The target is a bacterial protein N-acetyltransferase of the RimJ/RimL family, with the sequence: MRTRLESERLLFRELIASDAEAMFELDSDPDVVKYVGVQPLTHIDQTRELIAQIQRQYRENGIGRWGAFLKDTGEFIGWAGLKYIAELNGKKDNYDLGYRFLKPHWGKGYGTESVRAFIEFGFNEMKLERISAYADLENTASVKVLEKCGLQFVNTFMDEGDLCGWYEIDNPSVKK

The starting design is a minibinder of 75 residues: SAEEEYQRLRKLHEELLMEVAEIATVAELKELVKLLLEMIEEVHKVDTAEEKVKIMQKYAPIIKAEVEKIKKANA

The predicted pose of the binder on its target:
């Protein structure tokens, strides 16, 4: 399994402990976490713990969210990628696709680029049969990205008190 | 206050959707979600709670009619 992925403008790699300051800037911004159902982080030790949890996911599940960086400058812009979720919305063994970017990097097509890159990676390299994603319906920008990338609406559910839409895309290369 | 009314109407629209979420077909629910997303997009384009309330009130009868149509179709 490769440990890095590239898109047109982005490099994705596993998060490491030294990413904590950049990750803290991301998760402490109330605008960034507005639709995630959690309070902004207030101390970098919370971020260090999150990175440690994500690093355990890499070891235990073979995948987890990766750091996203601009190829031309090396600048951290956020995280993106696939995460294994054992059960959510009554569905088991989910490979969940998501992204979260620093506010200066919004509106540049990076969400769409990231979702497409990880769909290709998940289907072609991980041989996944299905990828899912969900978004708070108030986050219309994220819903638009999912639909634009070919994920199909399935249903709604409540997650941590937020009304979310559940979206899926099936691997066309997997025989039924 | 207008902000309180905005939050109340948000919750009302969520509750209306949830009334039919378990009985609607995927196509029916998708259309209802499309209406909700259109309303939210309009709300995001205005700045004051008063303006947001007016948008929510504009969509309320449309959403209610769609919910009733789904209930009738699946009764």
């Amino acid at each position: 399994m490769r440990t890095r992925l590239e898109s047109e403008r982005l490099l994705f790699r596993e998060l490491i402990a030294s990413d904590a300051e950049a990750m803290f800037e991301l998760d402490s911004d109330p605008d960034v976490v507005k639709y995630v159902g959690v309070q902004p982080l207030t101390h970098i030790d919370q971020t260090r713990e999150l990175i440690a949890q994500i690093q355990r996911q890499y070891r235990e599940n073979g995948i987890g969210r990766w750091g996203a960086f601009l190829k031309d400058t090396g600048e951290f812009i956020g995280w993106a990628g696939l995460k294994y979720i054992a059960e959510l919305n009554g569905k088991k063994d989910n490979y969940d696709l998501g992204y979260r970017f620093l506010k200066p990097h919004w509106g540049k097509g990076y969400g769409t680029e990231s979702v497409r890159a990880f769909i290709e990676f998940g289907f072609n390299e991980m041989k996944l049969e299905r990828i899912s994603a969900y978004a708070d319906l108030e986050n219309t920008a994220s819903v638009k990205v999912l639909e634009k990338c070919g994920l199909q609406f399935v249903n709604t559910f409540m997650d941590e008190g937020d009304l979310c839409g559940w979206y899926e895309i099936d691997n066309p290369s997997v025989k039924k | 206050s207008a902000e309180e009314e905005y939050q109340r109407l948000r919750k009302l629209h969520e509750e209306l959707l949830m009334e039919v979420a378990e009985i609607a077909t995927v196509a029916e629910l998708k259309e209802l979600v499309k209406l909700l997303l259109e309303m939210i997009e309009e709300v995001h384009k205005v700045d004051t709670a008063e303006e947001k309330v007016k948008i929510m009130q504009k969509y309320a009868p449309i959403i209610k009619a769609e919910v009733e149509k789904i209930k009738k179709a699946n009764a």

The site on the target has three neighboring parts. A loop carries L137 and the acidic E138, the helix after it presents T140, V143, K144 and E147, and a stretch made mostly of strands runs from F153 to L163. The binder meets this surface mainly with helix 2, through L29, K30, V33, L37, I40 and E41, while helix 1 adds R10, E14 and L17.

All structures here are models, and every effect on binding is predicted from them, not measured. Each variant is built on the best design so far, called the baseline, and compared with it. Edited residues always belong to the binder, and the partners they contact belong to the target.

The first variant is V26Y, on helix 2, where the valine only grazes the target's F153 and V154. Predicted binding is far weaker, and the edit is dropped. The variant cannot be placed on the target with confidence, so there are no new contacts to read. A plausible inference is that the space beside these strand residues is too tight for an aromatic ring.

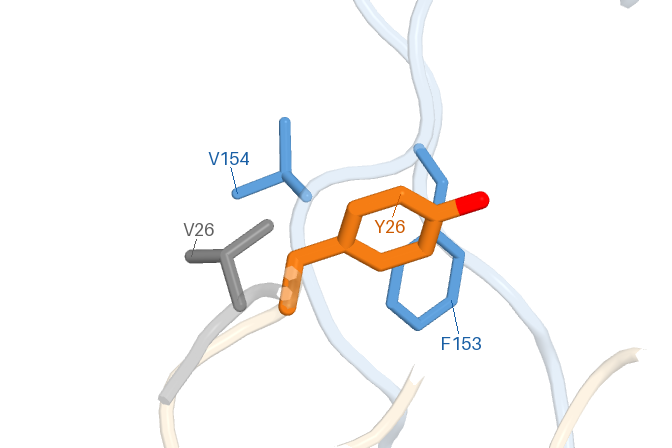
V26Y is laid onto the baseline's pose near F153 and V154, with the old side chain gray, the new one orange and target residues blue. Throughout, dashed lines are the polar contacts of just the one model drawn; the text counts only contacts that most of the models share.

Farther along helix 2, I40M replaces an isoleucine that rests against E138 and T140. This variant ranks better and becomes the baseline. The methionine keeps only the contact with E138, while the binder's H44 comes to lie against T140. An unbranched side chain may let its neighbors settle differently, though such a benefit could depend heavily on the surrounding residues.

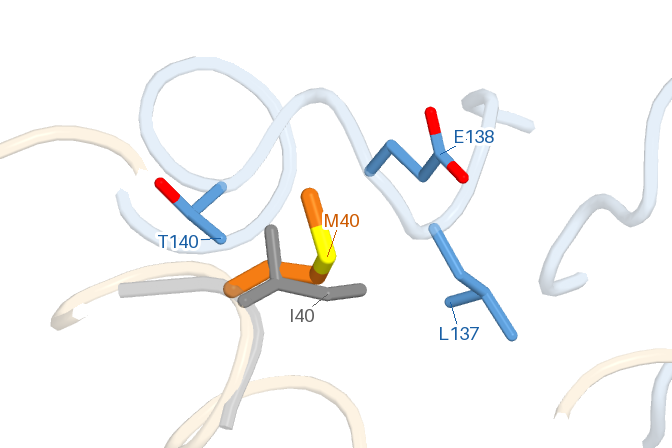
I40M is shown with the target's L137, E138 and T140.

V33T+M40N makes two positions polar. V33 sits against L137 and F153, and M40 against E138. The pair is computed to be strongly unfavorable, and the baseline stays. No reliable bound arrangement emerges. Threonine has nearly the shape of valine, but burying its hydroxyl between two hydrophobic residues would probably be costly. That makes V33T a suspect, although this variant cannot separate the edits.

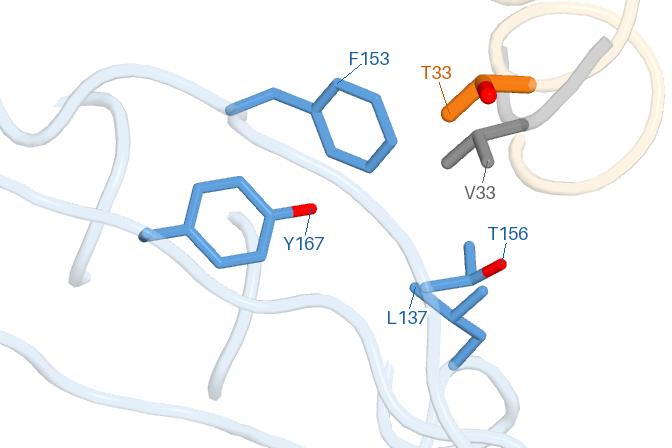
V33T is superimposed on the baseline's pose, with the target's L137, F153, T156 and Y167.

Next comes K34D+L36Y+E41D, all on helix 2. K34 has no steady partner, L36 just brushes L163, and E41 makes a hydrogen bond to T140 and a salt bridge with K144. Predicted binding is stronger, so all three edits are carried forward.

Y36 now lies against L137, and the shorter D41 keeps both polar interactions while fitting against T140. D34 ends up near E147, normally a repulsive pairing, yet the binder's K30 gains a salt bridge with that same glutamate. L17 loses touch with T156. Better coverage of L137 and the new bridge may outweigh these costs, but no single edit can take the credit.

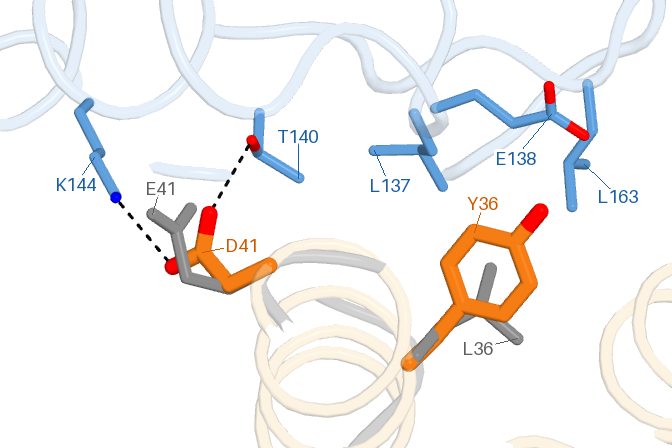
E41D and L36Y appear with the target's L137, E138, T140, K144 and L163.

K30Y exchanges the lysine that bridges to E147 and leans on F153 for an aromatic residue. It ranks worse and is not kept. The tyrosine still meets F153, but the salt bridge is gone, and D34 is no longer close to E147. Lysine probably suits this spot because it does two jobs: its hydrocarbon stem covers the ring while its charged tip pairs with the acid.

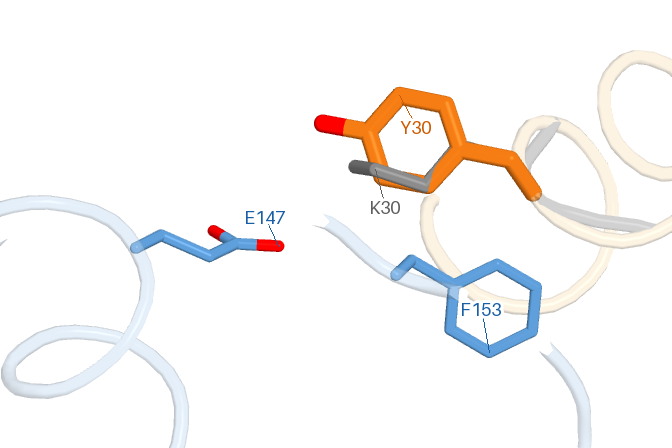
K30Y is shown beside the target's E147 and F153.

In L29I+M40Y, the outgoing leucine spans F153, N155 and T156, and the methionine contacts E138. Predicted binding is about the same, leaving the baseline in place. I29 reaches only F153, while Y40 covers both L137 and E138. Elsewhere on the binder, Y6 gains a hydrogen bond to E138, R10 gains bridges to D136 and D162, and E14 is no longer near E138, but Y36 loses L137. The gains and losses may simply cancel.

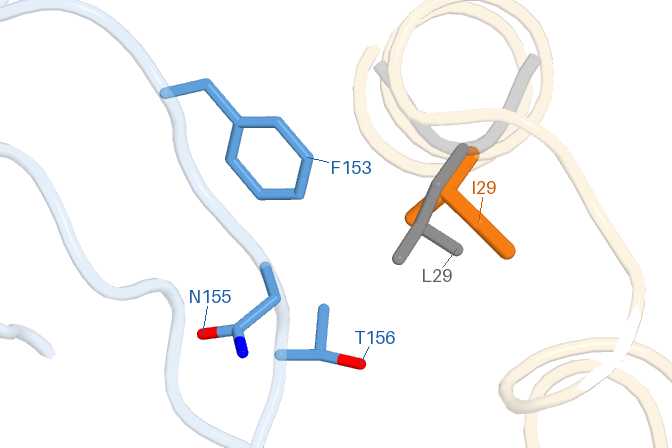
L29I is drawn with the target's F153, N155 and T156.

E14K+L17V alters helix 1. Both original residues touch L163, and E14 also sits near the like charge of E138. The combination is computed to be favorable and becomes the baseline.

K14 and V17 both retain L163, and the lysine adds a hydrogen bond to the backbone of G161. The binder's M18 now reaches T156 and F157, and Y36 reaches L163. Reversing the charge plausibly relieves repulsion, and the smaller valine may let the helix settle against the strands, though their separate effects are unknown. Notice that much of the new packing comes from residues that are not edited here.

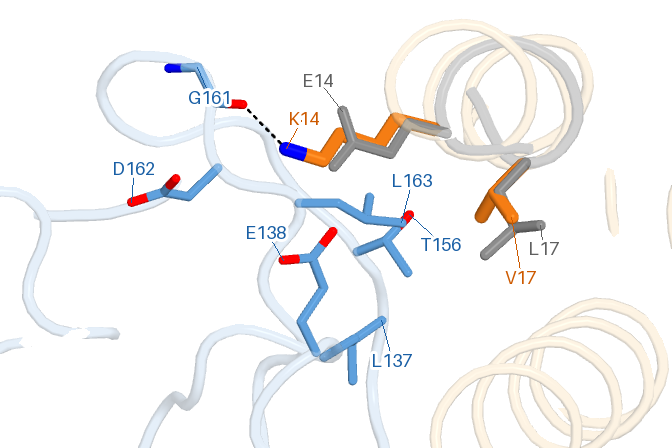
E14K and L17V appear among the target's L137, E138, T156, G161, D162 and L163.

V26I+M40N+D41N returns to helix 2. V26 skims F153 and V154, M40 rests on E138, and D41 engages T140 and K144. The variant ranks about level with the baseline and is not adopted. I26 makes fuller contact with F153, and N40 keeps E138 while hydrogen bonding to the backbone of L137. N41 holds the bond to T140 but loses the salt bridge. Since M40N is tolerated in this company, suspicion for the earlier V33T+M40N result falls more heavily on V33T.

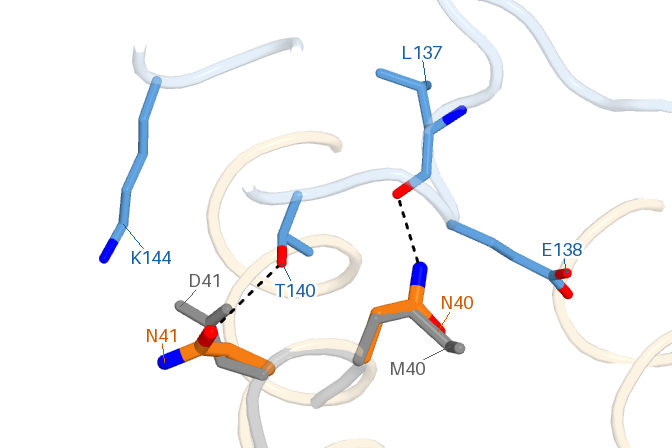
M40N and D41N are shown with the target's L137, E138, T140 and K144.

D41E alone restores the starting glutamate, in place of an aspartate that hydrogen bonds to T140 and pairs with K144. Predicted binding hardly moves, and D41 stays. The glutamate makes the same interactions and adds some packing against K144. Either acid appears to fit, which suggests that E41D is not the main source of the gain from K34D+L36Y+E41D.

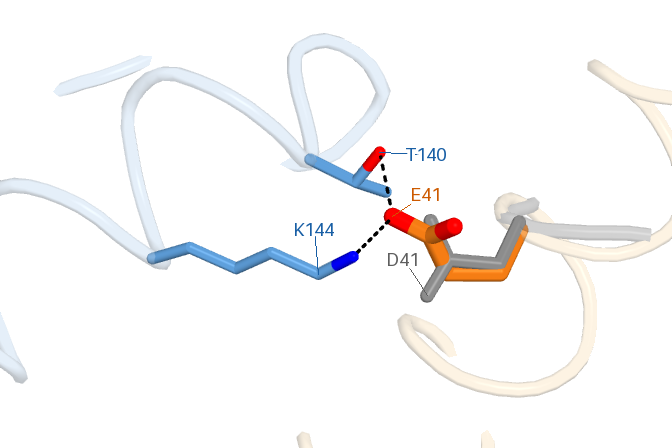
D41E is drawn beside the target's T140 and K144.

K14N+L29F+L37V involves both interface helices. K14 contacts G161 and L163, L29 lies across F153, N155 and T156, and L37 nestles against L137 and V143. This variant ranks far worse and is discarded.

N14 keeps L163 but loses the backbone hydrogen bond, and M18 comes away from T156 and F157. V37 touches T140 instead of the leucine's hydrophobic partners, while F29 meets the same residues as before. Shortening positions 14 and 37 may loosen separate parts of the interface at once, though strain from the bulkier F29 cannot be excluded.

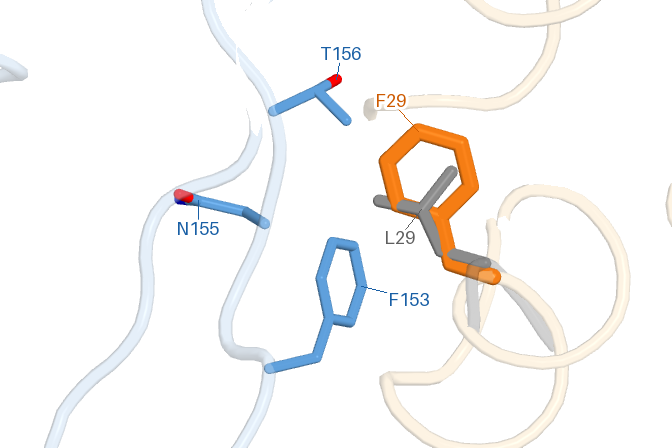
L29F appears with the target's F153, N155 and T156.

M40I puts the starting isoleucine back where methionine contacts E138. The edit is computed to be roughly neutral, so M40 remains. Isoleucine again touches both E138 and T140. The contacts do not explain why methionine's earlier advantage fails to show here, but the baseline has changed since then, and a preference seen in one background need not hold in another.

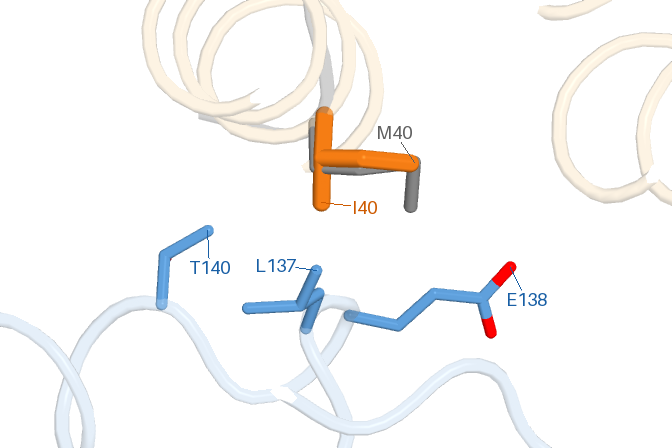
M40I is shown with the target's L137, E138 and T140.

D34H replaces the aspartate that sits close to the negative charge of E147. There is little change in predicted binding, and the baseline stands. The histidine scarcely reaches E147, and the bridge from K30 to that glutamate disappears. Removing a repulsion and losing an attraction may offset each other.

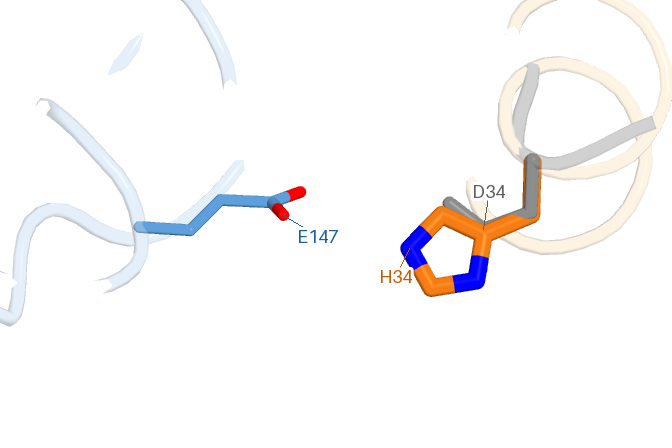
D34H is drawn with the target's E147.

In M18L+H44F, the methionine being replaced stretches over T156, F157, M158 and L163, and the histidine hydrogen bonds to the backbone of E138. Predicted binding is weaker, so neither edit is kept. L18 reaches only M158 and L163, F44 finds no steady partner, and K14 loses its bond to G161. Leucine lacks methionine's reach and phenylalanine lacks histidine's polar nitrogens, so either edit could contribute.

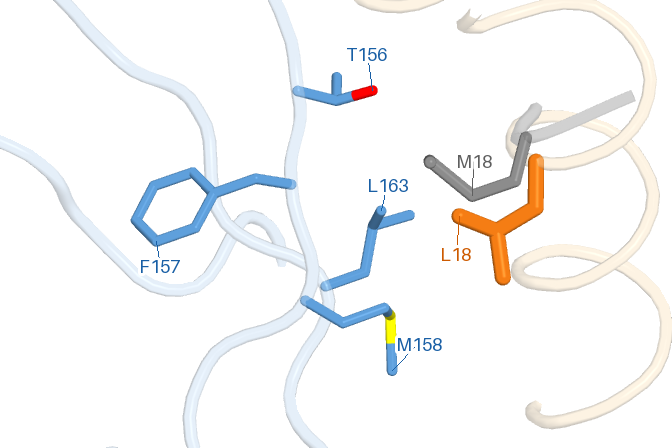
M18L appears with the target's T156, F157, M158 and L163.

R10K+L29K+M40I changes the arginine that bridges to E138, the leucine over F153, N155 and T156, and the methionine on E138. Together the edits are computed to be unfavorable, and they are set aside. K10 preserves the bridge, I40 touches E138 and T140, and H44 gains a hydrogen bond to the target's Y35, but K29 retains only F153. As M40I alone is neutral on this baseline, a charge at position 29 is the likeliest cause, although R10K may share in it.

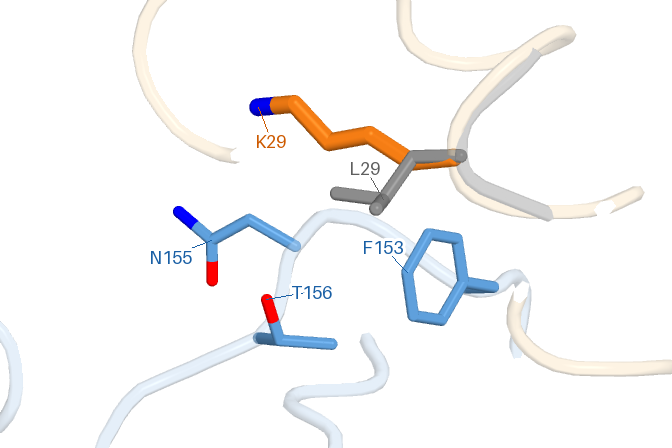
L29K is shown with the target's F153, N155 and T156.

H44N swaps the histidine bonded to the backbone of E138 for a smaller polar residue. It ranks about the same, and H44 is retained. Asparagine keeps that bond and adds another to T140, while R10 gains packing against E138 and L29 slips off T156. An amide can evidently stand in for the ring in the model, but an extra hydrogen bond need not bring a gain, perhaps because it only replaces one with water.

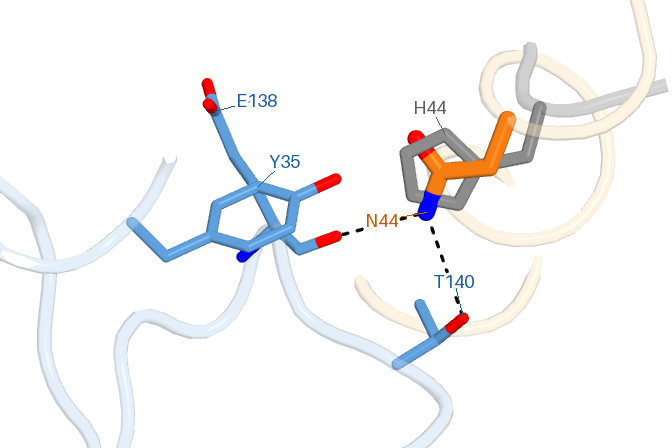
H44N is drawn with the target's Y35, E138 and T140.

D41T removes the acid that hydrogen bonds to T140 and bridges to K144. Predicted binding is essentially unchanged, as is the baseline. The threonine makes only glancing contact with T140, and both polar interactions are lost. They seem to contribute little overall, possibly because the cost of stripping water from charged groups offsets their attraction.

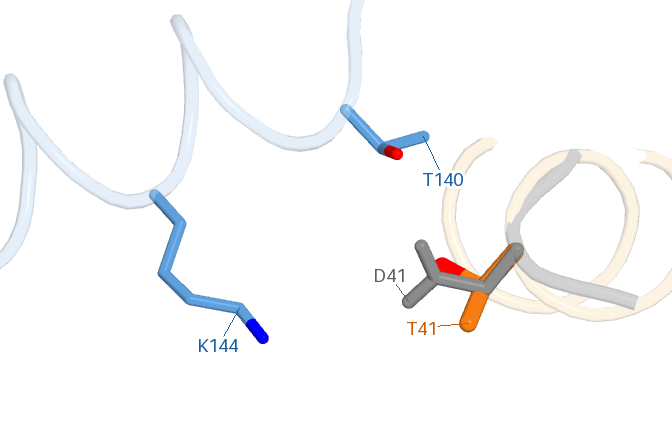
D41T appears beside the target's T140 and K144.

I62K lies on helix 3, where the isoleucine has no consistent contact with the target. The computed effect is negligible, and the edit is not carried forward. Lysine finds no partner either, as expected for a position away from the interface.

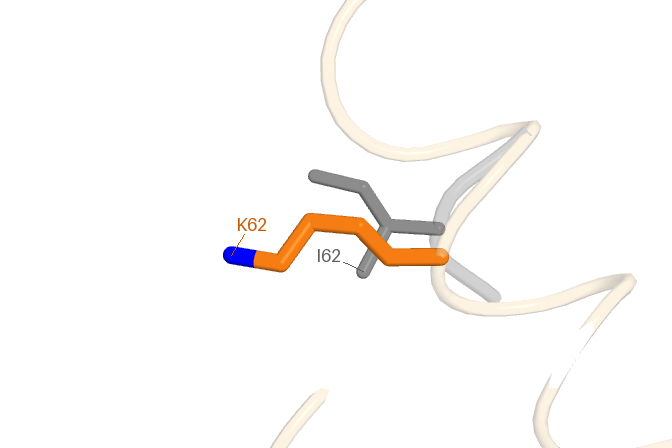
I62K is shown with no target residue close enough to draw.

V26T+D41E changes the valine at the fringe of F153 and V154, along with the aspartate that engages T140 and K144. The variant ranks alongside the baseline without replacing it. T26 touches the strand as lightly as valine does, and E41 keeps the salt bridge and its contact with T140, though not the hydrogen bond. With threonine and isoleucine both tolerated in combinations, position 26 seems more sensitive to bulk than to polarity.

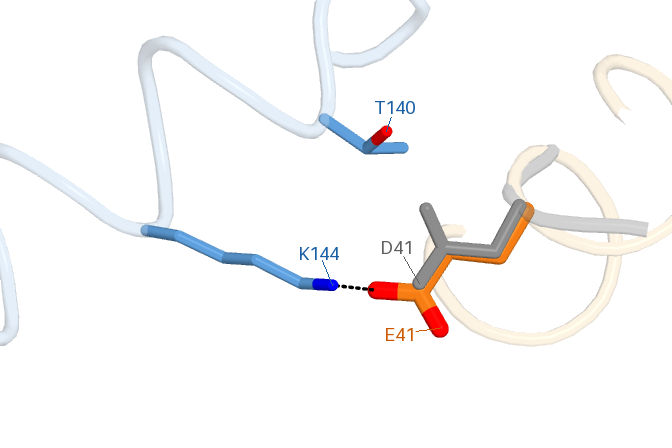
D41E is shown with the target's T140 and K144.

The best design overall is therefore the baseline carrying E14K+L17V+K34D+L36Y+I40M+E41D. It ranks far better than the start, and its interface is predicted with confidence. Its sequence is: SAEEEYQRLRKLHKELVMEVAEIATVAELKELVDLYLEMMDEVHKVDTAEEKVKIMQKYAPIIKAEVEKIKKANA

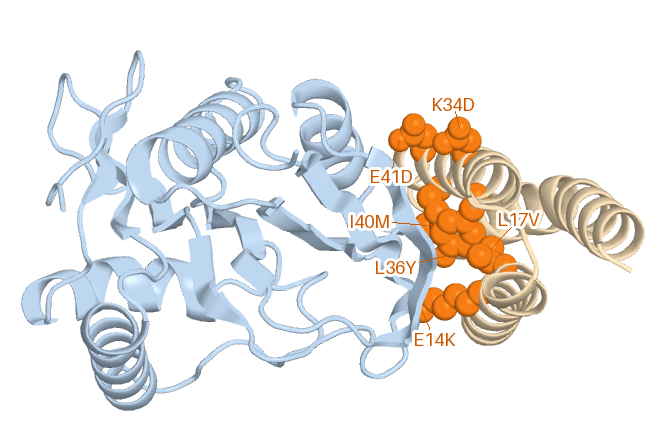
The whole final complex is shown with the target pale blue, the binder pale orange and the side chains that differ from the start as orange spheres.

Against this target, the predictions favor a hydrophobic face on helix 2, with L29, V33 and L37 covering the target's F153, L137 and V143, and Y36 extending toward L163. Variants that include a polar residue at 33, a charge at 29, or a ring at 29 together with a shorter residue at 37 all rank worse, although none of those edits is tested alone. On helix 1, the favored arrangement has K14 reaching the backbone of G161, a compact V17 on L163, and the long, flexible M18 lying across the strands.

Around this core, the predictions favor positive side chains near the target's acids, with K30 at E147 and R10 at E138, and they lean toward a hydrogen-bonding residue at 44. Positions 40 and 41 accept a range of side chains despite their visible contacts, and the single edits at 34 and 62 make little difference. The clearest things to avoid are trading K30 for an uncharged aromatic residue and placing a large ring at position 26.